Student: The target is a bacterial STAS domain-containing protein with this sequence: MGHFQVDIQFADDVAIFKTSGYINDLGGEKIEKQCEDVLREGYRKVIINLSDSPIINSIGISILIGIVDRINKAEGNVFFTNVTNSNSRVFDFMGLSKYAPIFRTVEDAVRHVSGQA

The starting binder is an antibody Fv: VH: EVQLQESGPSLVKPSQTLSLTCSVTGDALALILLSWIRKFPGNKLEYMGYILEDGSTNYHPSLKSRISITRDTSKNQHYLQLSSVTTEDTATYYCANNFGLYWGEGTLVTVSA VL: DIVLTQSPATLSVTPGDSVSLSCRASQSVYIRLHWYQQKSHESPRLLIKYVSTLQSGIPSRFSGSGSGTDFTLSINSVETEDFGMYFCQQIYSKTITFGGGTKLEIK

Predicted structure:
């Protein structure tokens, strides 16, 4: 309990992150470091599954915005999944959802990404 | 529409406590990462600190012994208290949210005997 | 503290000129750098977040670039409404800091 984790799975050219724990400055920084790693390995499509991270503070969200911007500038895409209704409203307010779509499930996000030209 | 507005005294005597209020109107989500920022004569900006949604605070180290940022979510307000002021605390004080997404109009506070 | 050094301190230009304003950080702040504009008698306003993302409502003649320690705000074809102070801000450290500012003034 109390310790933040990022588990990474890969599906074809997509990196799928599952975070567990509180996304604050420390959690956000761990996600950011993992994103740098997968970008370095050539991945440009990232799905972030938030099913085990229902609590996110505004510092964490500002870090997520930075991650999305970084990947978008590298000609990639970021997608969020399993976002609570409360967090979705905060994402909209802070402008995150304008930068990255939100899907209900990882399966939906993978389907969307697989359908892209 | 989000609006932030500072209120409080414009003149404070040395050694007293400066107390300011920020009132936030508009979207309640504007109450994220509530901050105080000041601008000194000479156009130097200092980020004094912030209070998060969970009530935790972070303060500039040079102010940590004198500063308190608190909030009252039922009133959509957050507060600055800066104790033991000197003339070097003379500045325009701004409230802000989300690092500076929205800023108040600012209030000039002069510290003078 | 992470020190942000802005140069030049003052930049005098004629409307229509294109300009670049520099912000240098004392250590890497990655992409966690914002730019603000403050006109006379106004509060600061956010121009660019995370180095290069324009805030909603900001004209496209503004752009930002850089990473790590060296950052640039560019204004293509300065308009008379653009004169004022420009500040960079880093949000990488918990101790958030601003640069000293660049004054953009009419020549």

How does it sit on the target?

Tutor: It lies mainly across helices. I number each chain sequentially, marking heavy-chain residues H: and light-chain residues L:, while target residues take no prefix. The heavy chain covers Ser58, Ile59 and Ser62, along with a patch formed by Arg89, Val90 and Phe93. The light chain rests on the stretch from Ser62 to Arg70, and its L:Arg32 and L:Lys94 form salt bridges with Glu32 and Asp25, respectively. All structures and binding outcomes here come from computation, not measurement. Each mutant is compared with the parent, meaning the best design so far.

Student: What does H:Tyr102Phe do in CDR-H3?

Tutor: It is predicted to be deleterious. The tyrosine has no steady contact with the target, yet without its hydroxyl the mutant cannot be placed reliably. The contacts don't explain this.

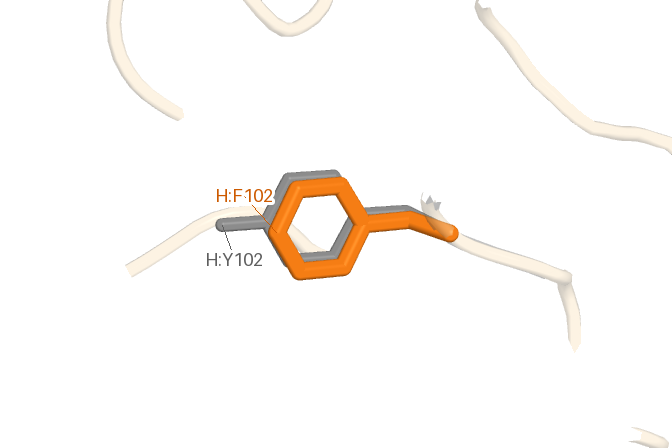
H:Tyr102Phe overlaid on the parent's pose, with the old side chain gray and the new one orange; target residues, blue in these close-ups, are too distant to appear. The close-ups each come from a single predicted structure, whose polar contacts are dashed; the text follows the consensus of the predictions, so the two can differ.

Student: And L:Thr53Glu in CDR-L2?

Tutor: That is predicted to destabilize the complex. The threonine hydrogen-bonds to Asp69 and touches Tyr99, whereas the mutant has no dependable pose. Glutamate would put a negative charge beside Asp69, so repulsion is a plausible cause.

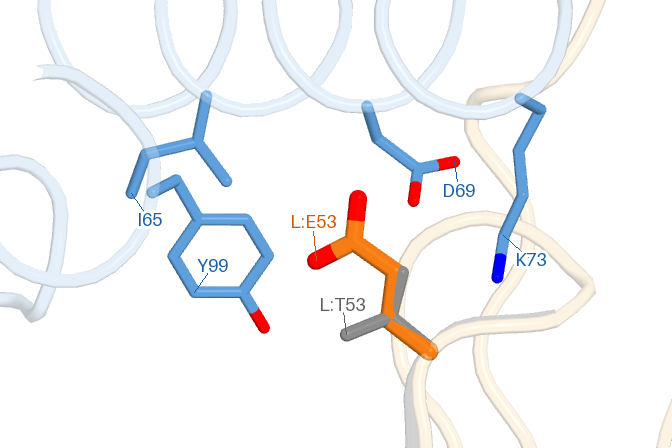
L:Thr53Glu overlaid on the parent's pose, with target Ile65, Asp69, Lys73 and Tyr99.

Student: What about H:Ala30Pro/H:Asp54Asn?

Tutor: The pair is predicted to be deleterious. In the parent, H:Ala30 in CDR-H1 grazes Phe93, and H:Asp54 in CDR-H2 hydrogen-bonds to Tyr22. The mutant's placement is uncertain. Proline restricts the backbone and asparagine removes a charge, and either could be responsible.

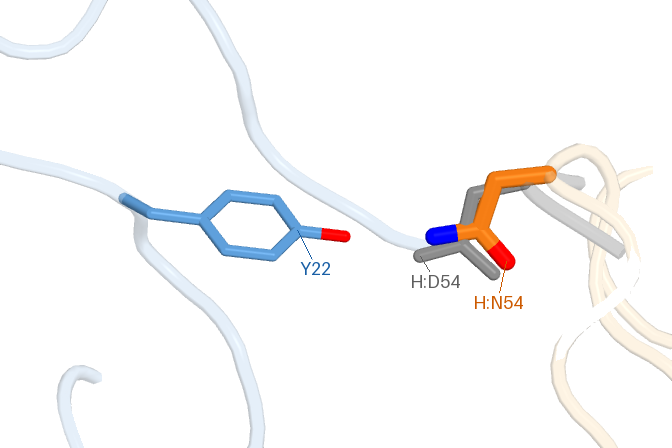
H:Asp54Asn overlaid on the parent's pose, beside target Tyr22.

Student: How does H:Leu29Val/L:Ser52Asp fare?

Tutor: It is predicted to destabilize the complex. H:Leu29 in CDR-H1 lies against Arg89, Val90 and Phe93, while L:Ser52 in CDR-L2 only brushes Asp69 and Lys73. No trustworthy pose emerges for the mutant. Valine may be too short for its patch, or aspartate may repel Asp69.

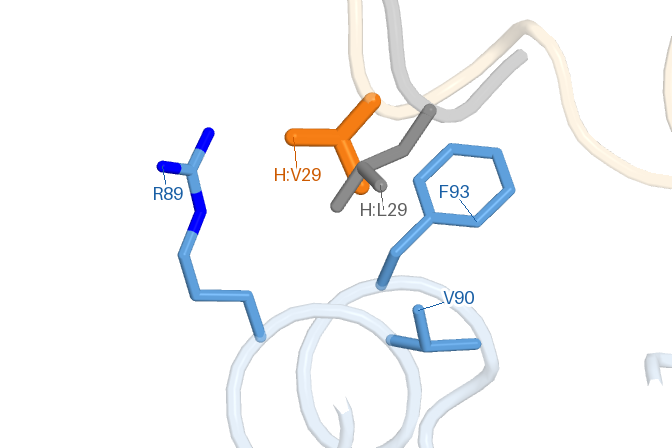
H:Leu29Val with target Arg89, Val90 and Phe93.

Student: What happens with H:Asn98Tyr/L:Tyr92Lys?

Tutor: This is predicted to be strongly beneficial, and it becomes the parent. In CDR-H3, the asparagine hardly reaches Met94, whereas the tyrosine packs against Ser62. Its neighbor H:Phe99 trades Ile59 for Ile61 and Met94, and L:Tyr30 gains contact with Glu32. Meanwhile H:Leu29 loses Arg89 and H:Leu33 loses Ile59.

Position L:92 in CDR-L3 makes no steady target contact with either side chain. Better filling of the interface by the new ring is a reasonable inference, but the replacements come together, so neither can take the credit alone.

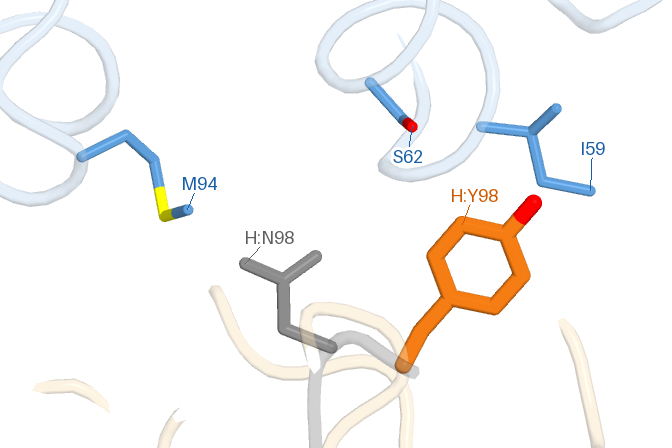
H:Asn98Tyr with target Ile59, Ser62 and Met94.

Student: What does H:Leu52Tyr/H:Phe99Met do?

Tutor: It is predicted to destabilize the complex severely. H:Leu52 in CDR-H2 rests on Ile59, and H:Phe99 nestles among Ser58, Ile61, Ser62, Ile65 and Met94. The mutant finds no convincing pose. Flexible methionine may fill that site less well than a rigid ring, and tyrosine may crowd Ile59.

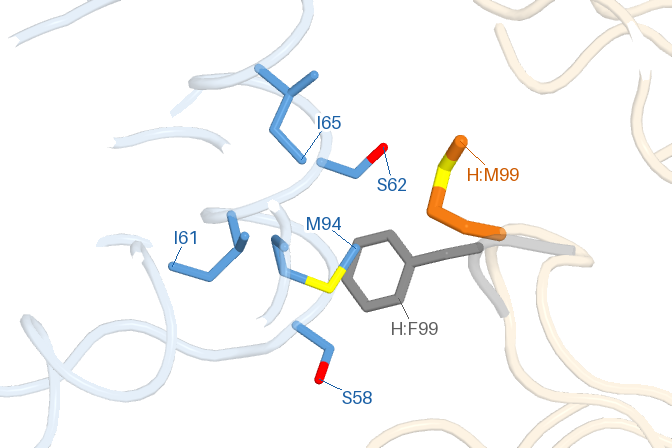
H:Phe99Met overlaid on the parent's pose, with target Ser58, Ile61, Ser62, Ile65 and Met94.

Student: And H:Tyr102Asn/L:Tyr50Ile?

Tutor: The prediction is strongly deleterious. In this parent, H:Tyr102 touches Phe93. L:Tyr50 in CDR-L2 lies over Ile65 and Gly66 and hydrogen-bonds to both the side chain and backbone of Ser62. With both rings gone, the binder's position is unresolved, and I can't apportion the loss.

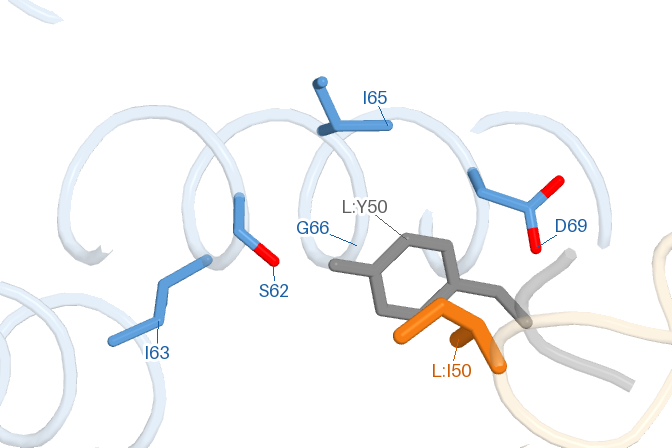
L:Tyr50Ile with target Ser62, Ile63, Ile65, Gly66 and Asp69.

Student: What about H:Leu31Phe in CDR-H1?

Tutor: It is predicted to be neutral, so the parent stays. Neither side chain engages the target steadily, which probably explains why the extra bulk matters little. Elsewhere, the framework residue H:Val2 slips off Phe93.

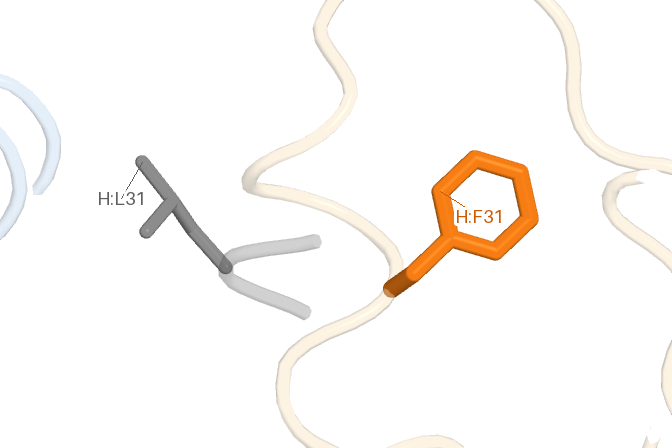
H:Leu31Phe, with the parent overlaid on the mutant's pose and no target residue near enough to show.

Student: And H:Leu33Ile, in the same loop?

Tutor: That replacement is predicted to be deleterious. Both side chains pack against Ser58, so the contacts offer no clear reason. Isoleucine branches closer to the backbone, which might be awkward in a tight space.

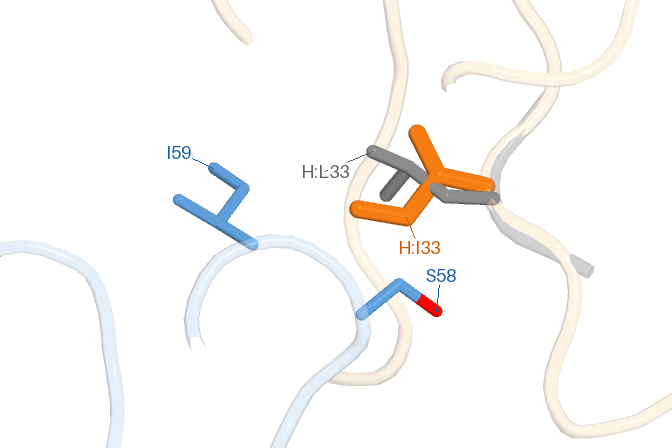
H:Leu33Ile with target Ser58 and Ile59.

Student: How does L:Tyr50Val fare?

Tutor: It is predicted to destabilize the complex greatly, and the mutant has no reliable pose. Valine cannot supply the tyrosine's hydrogen bonds to Ser62 or its broad cover over Ile65 and Gly66. Glycine leaves a flat spot on a helix, which a short, branched side chain may struggle to reach.

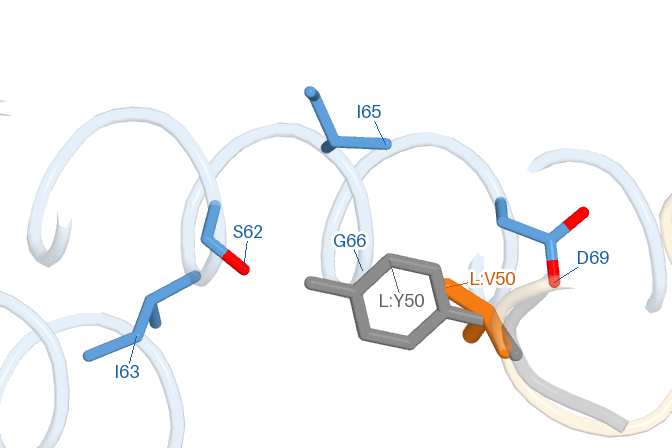
L:Tyr50Val with target Ser62, Ile63, Ile65, Gly66 and Asp69.

Student: What does H:Leu33Glu/L:Tyr30Arg do?

Tutor: This pair is predicted to be highly deleterious. H:Leu33 touches Ser58, while L:Tyr30 in CDR-L1 lies along Glu32 and Glu36 and hydrogen-bonds to the latter. Arginine might seem to suit those acids, but the mutant cannot be positioned with confidence. Losing the ring or burying a glutamate near Ser58 could each be costly.

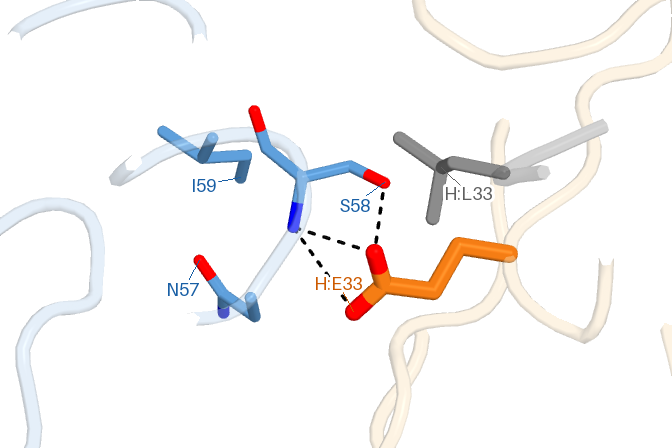
H:Leu33Glu with target Asn57, Ser58 and Ile59.

Student: And H:Tyr102Asp/L:Tyr50Glu?

Tutor: It is predicted to destabilize the complex markedly. The aspartate loses the tyrosine's contact with Phe93. The glutamate gives up Ser62, Ile65 and Gly66 and ends up near Glu32, a like charge. The binder shifts, breaking the salt bridge from L:Arg32 to Glu29 and pulling H:Phe99 off Ile61 and H:Val2 off Phe93. Lost packing and repulsion probably both contribute.

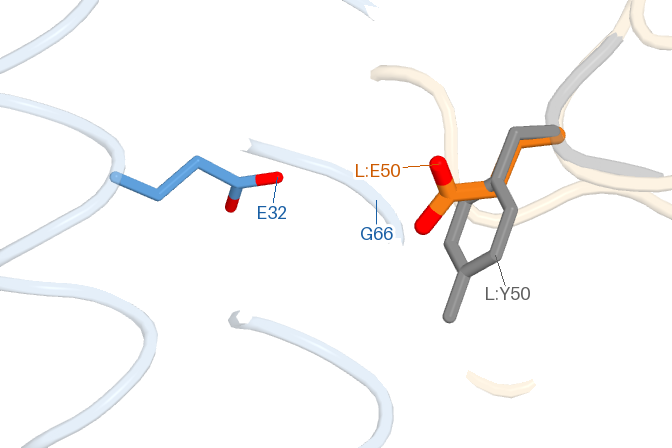
L:Tyr50Glu, with the parent overlaid on the mutant's pose, near target Glu32 and Gly66.

Student: What about L:Tyr50Phe?

Tutor: This is predicted to be beneficial, and it is carried forward as the parent. The hydrogen bonds to Ser62 disappear, but the ring still covers Ile65 and Gly66, and the residue's backbone now hydrogen-bonds to Lys73. H:Leu29 regains Arg89, while H:Val2 leaves Phe93. Set beside valine, this suggests that the ring is what the site needs and the hydroxyl is dispensable.

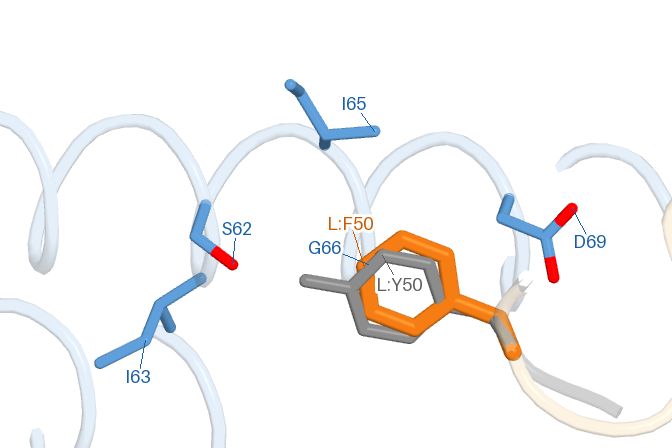
L:Tyr50Phe with target Ser62, Ile63, Ile65, Gly66 and Asp69.

Student: What happens with H:Tyr102Lys/L:Thr53Ser?

Tutor: The mutant is predicted to be strongly deleterious. Lysine does not keep the contact with Phe93. L:Thr53 hydrogen-bonds to Asp69 and Lys73 in this parent, and serine retains only Asp69. H:Phe99 also loses Ser58 and Ser62, and H:Glu53 stops packing against Ser58. H:Val2 and H:Tyr98 do reach Phe93, and H:Asp27 forms a salt bridge with Arg89, but these gains apparently fail to compensate.

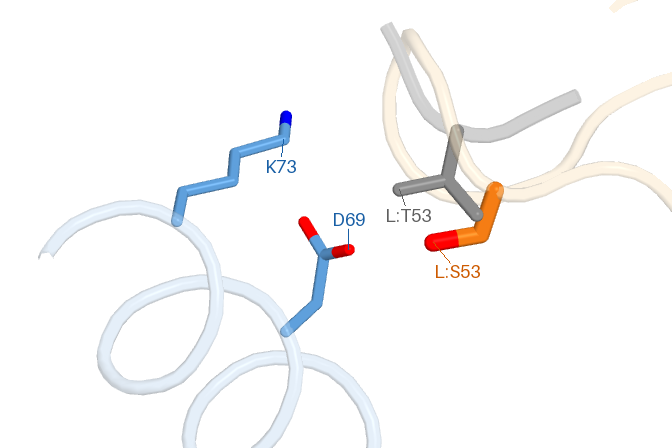
L:Thr53Ser with target Asp69 and Lys73.

Student: And H:Leu29Asp/L:Ser52Glu?

Tutor: A large destabilization of the complex is predicted. Aspartate abandons the leucine's contacts with Arg89, Val90 and Phe93, as might be expected of a charge on a mostly hydrophobic patch. L:Ser52 hydrogen-bonds to Lys73, whereas glutamate merely leans against it, with no salt bridge. The backbone bond from L:Phe50 to Lys73 also goes, though H:Tyr98 picks up Ile59. Either replacement could drive the loss.

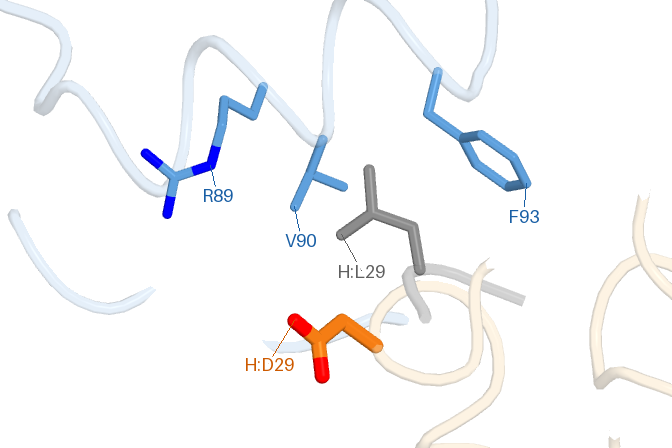
H:Leu29Asp with target Arg89, Val90 and Phe93.

Student: How does H:Leu33Gly/H:Tyr102Phe fare?

Tutor: It is predicted to stabilize the complex and becomes the parent. Where leucine packs against Ser58, glycine makes a backbone hydrogen bond to it, perhaps because losing the side chain allows a closer approach. H:Phe102 keeps the contact with Phe93. H:Tyr98 takes over Ser58 from H:Phe99, H:Asp27 exchanges Phe93 for a salt bridge with Arg89, and H:Val2 returns to Phe93.

H:Tyr102Phe alone is predicted to be deleterious in the starting design, but the surroundings differ here, so its share remains unknown.

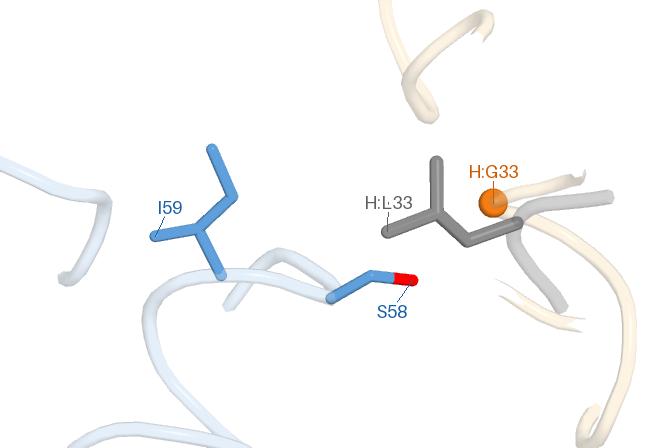
H:Leu33Gly with target Ser58 and Ile59.

Student: Which design is best overall?

Tutor: That last mutant, which carries H:Leu33Gly/H:Asn98Tyr/H:Tyr102Phe/L:Tyr50Phe/L:Tyr92Lys. It is predicted to bind far better than the starting design, and its interface is modelled with confidence.

Its sequence is: VH: EVQLQESGPSLVKPSQTLSLTCSVTGDALALIGLSWIRKFPGNKLEYMGYILEDGSTNYHPSLKSRISITRDTSKNQHYLQLSSVTTEDTATYYCANYFGLFWGEGTLVTVSA VL: DIVLTQSPATLSVTPGDSVSLSCRASQSVYIRLHWYQQKSHESPRLLIKFVSTLQSGIPSRFSGSGSGTDFTLSINSVETEDFGMYFCQQIKSKTITFGGGTKLEIK

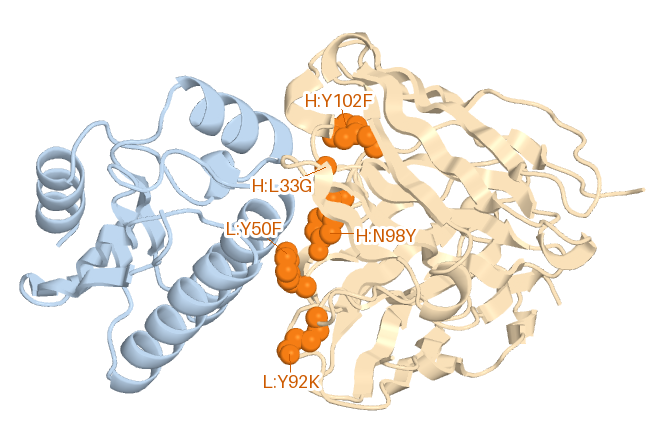
The whole final complex, with the target pale blue, the binder pale orange and side chains that differ from the start as orange spheres.

Student: So what does this target want from a binder?

Tutor: The predictions favor aromatic rings along the helix running from Ser58 to Lys73: H:Tyr98 against Ser58, Ile59 and Ser62, H:Phe99 between Ser62 and Met94, and L:Phe50 over Ile65 and Gly66. The evidence is clearest at L:50, where replacements are tested singly. The Val90 and Phe93 patch appears to suit hydrophobic partners such as H:Leu29 and H:Phe102. Ser58 takes hydrogen bonds from H:Glu53 and the backbone of H:Gly33.

Around that core, the favored design has small hydroxyl side chains at L:52 and L:53 for Lys73 and Asp69, and L:Tyr30 against Glu32 and Glu36. Opposite charges pair L:Arg32 with Glu29 and Glu32, L:Lys94 with Asp25, and H:Asp27 with Arg89.

The predictions disfavor valine at L:50, isoleucine at H:33 and glutamate at L:53. With less certainty, since those replacements come in pairs, they also argue against other acids in CDR-L2, charges facing Phe93, and giving up the rings at H:99, H:102 or L:30.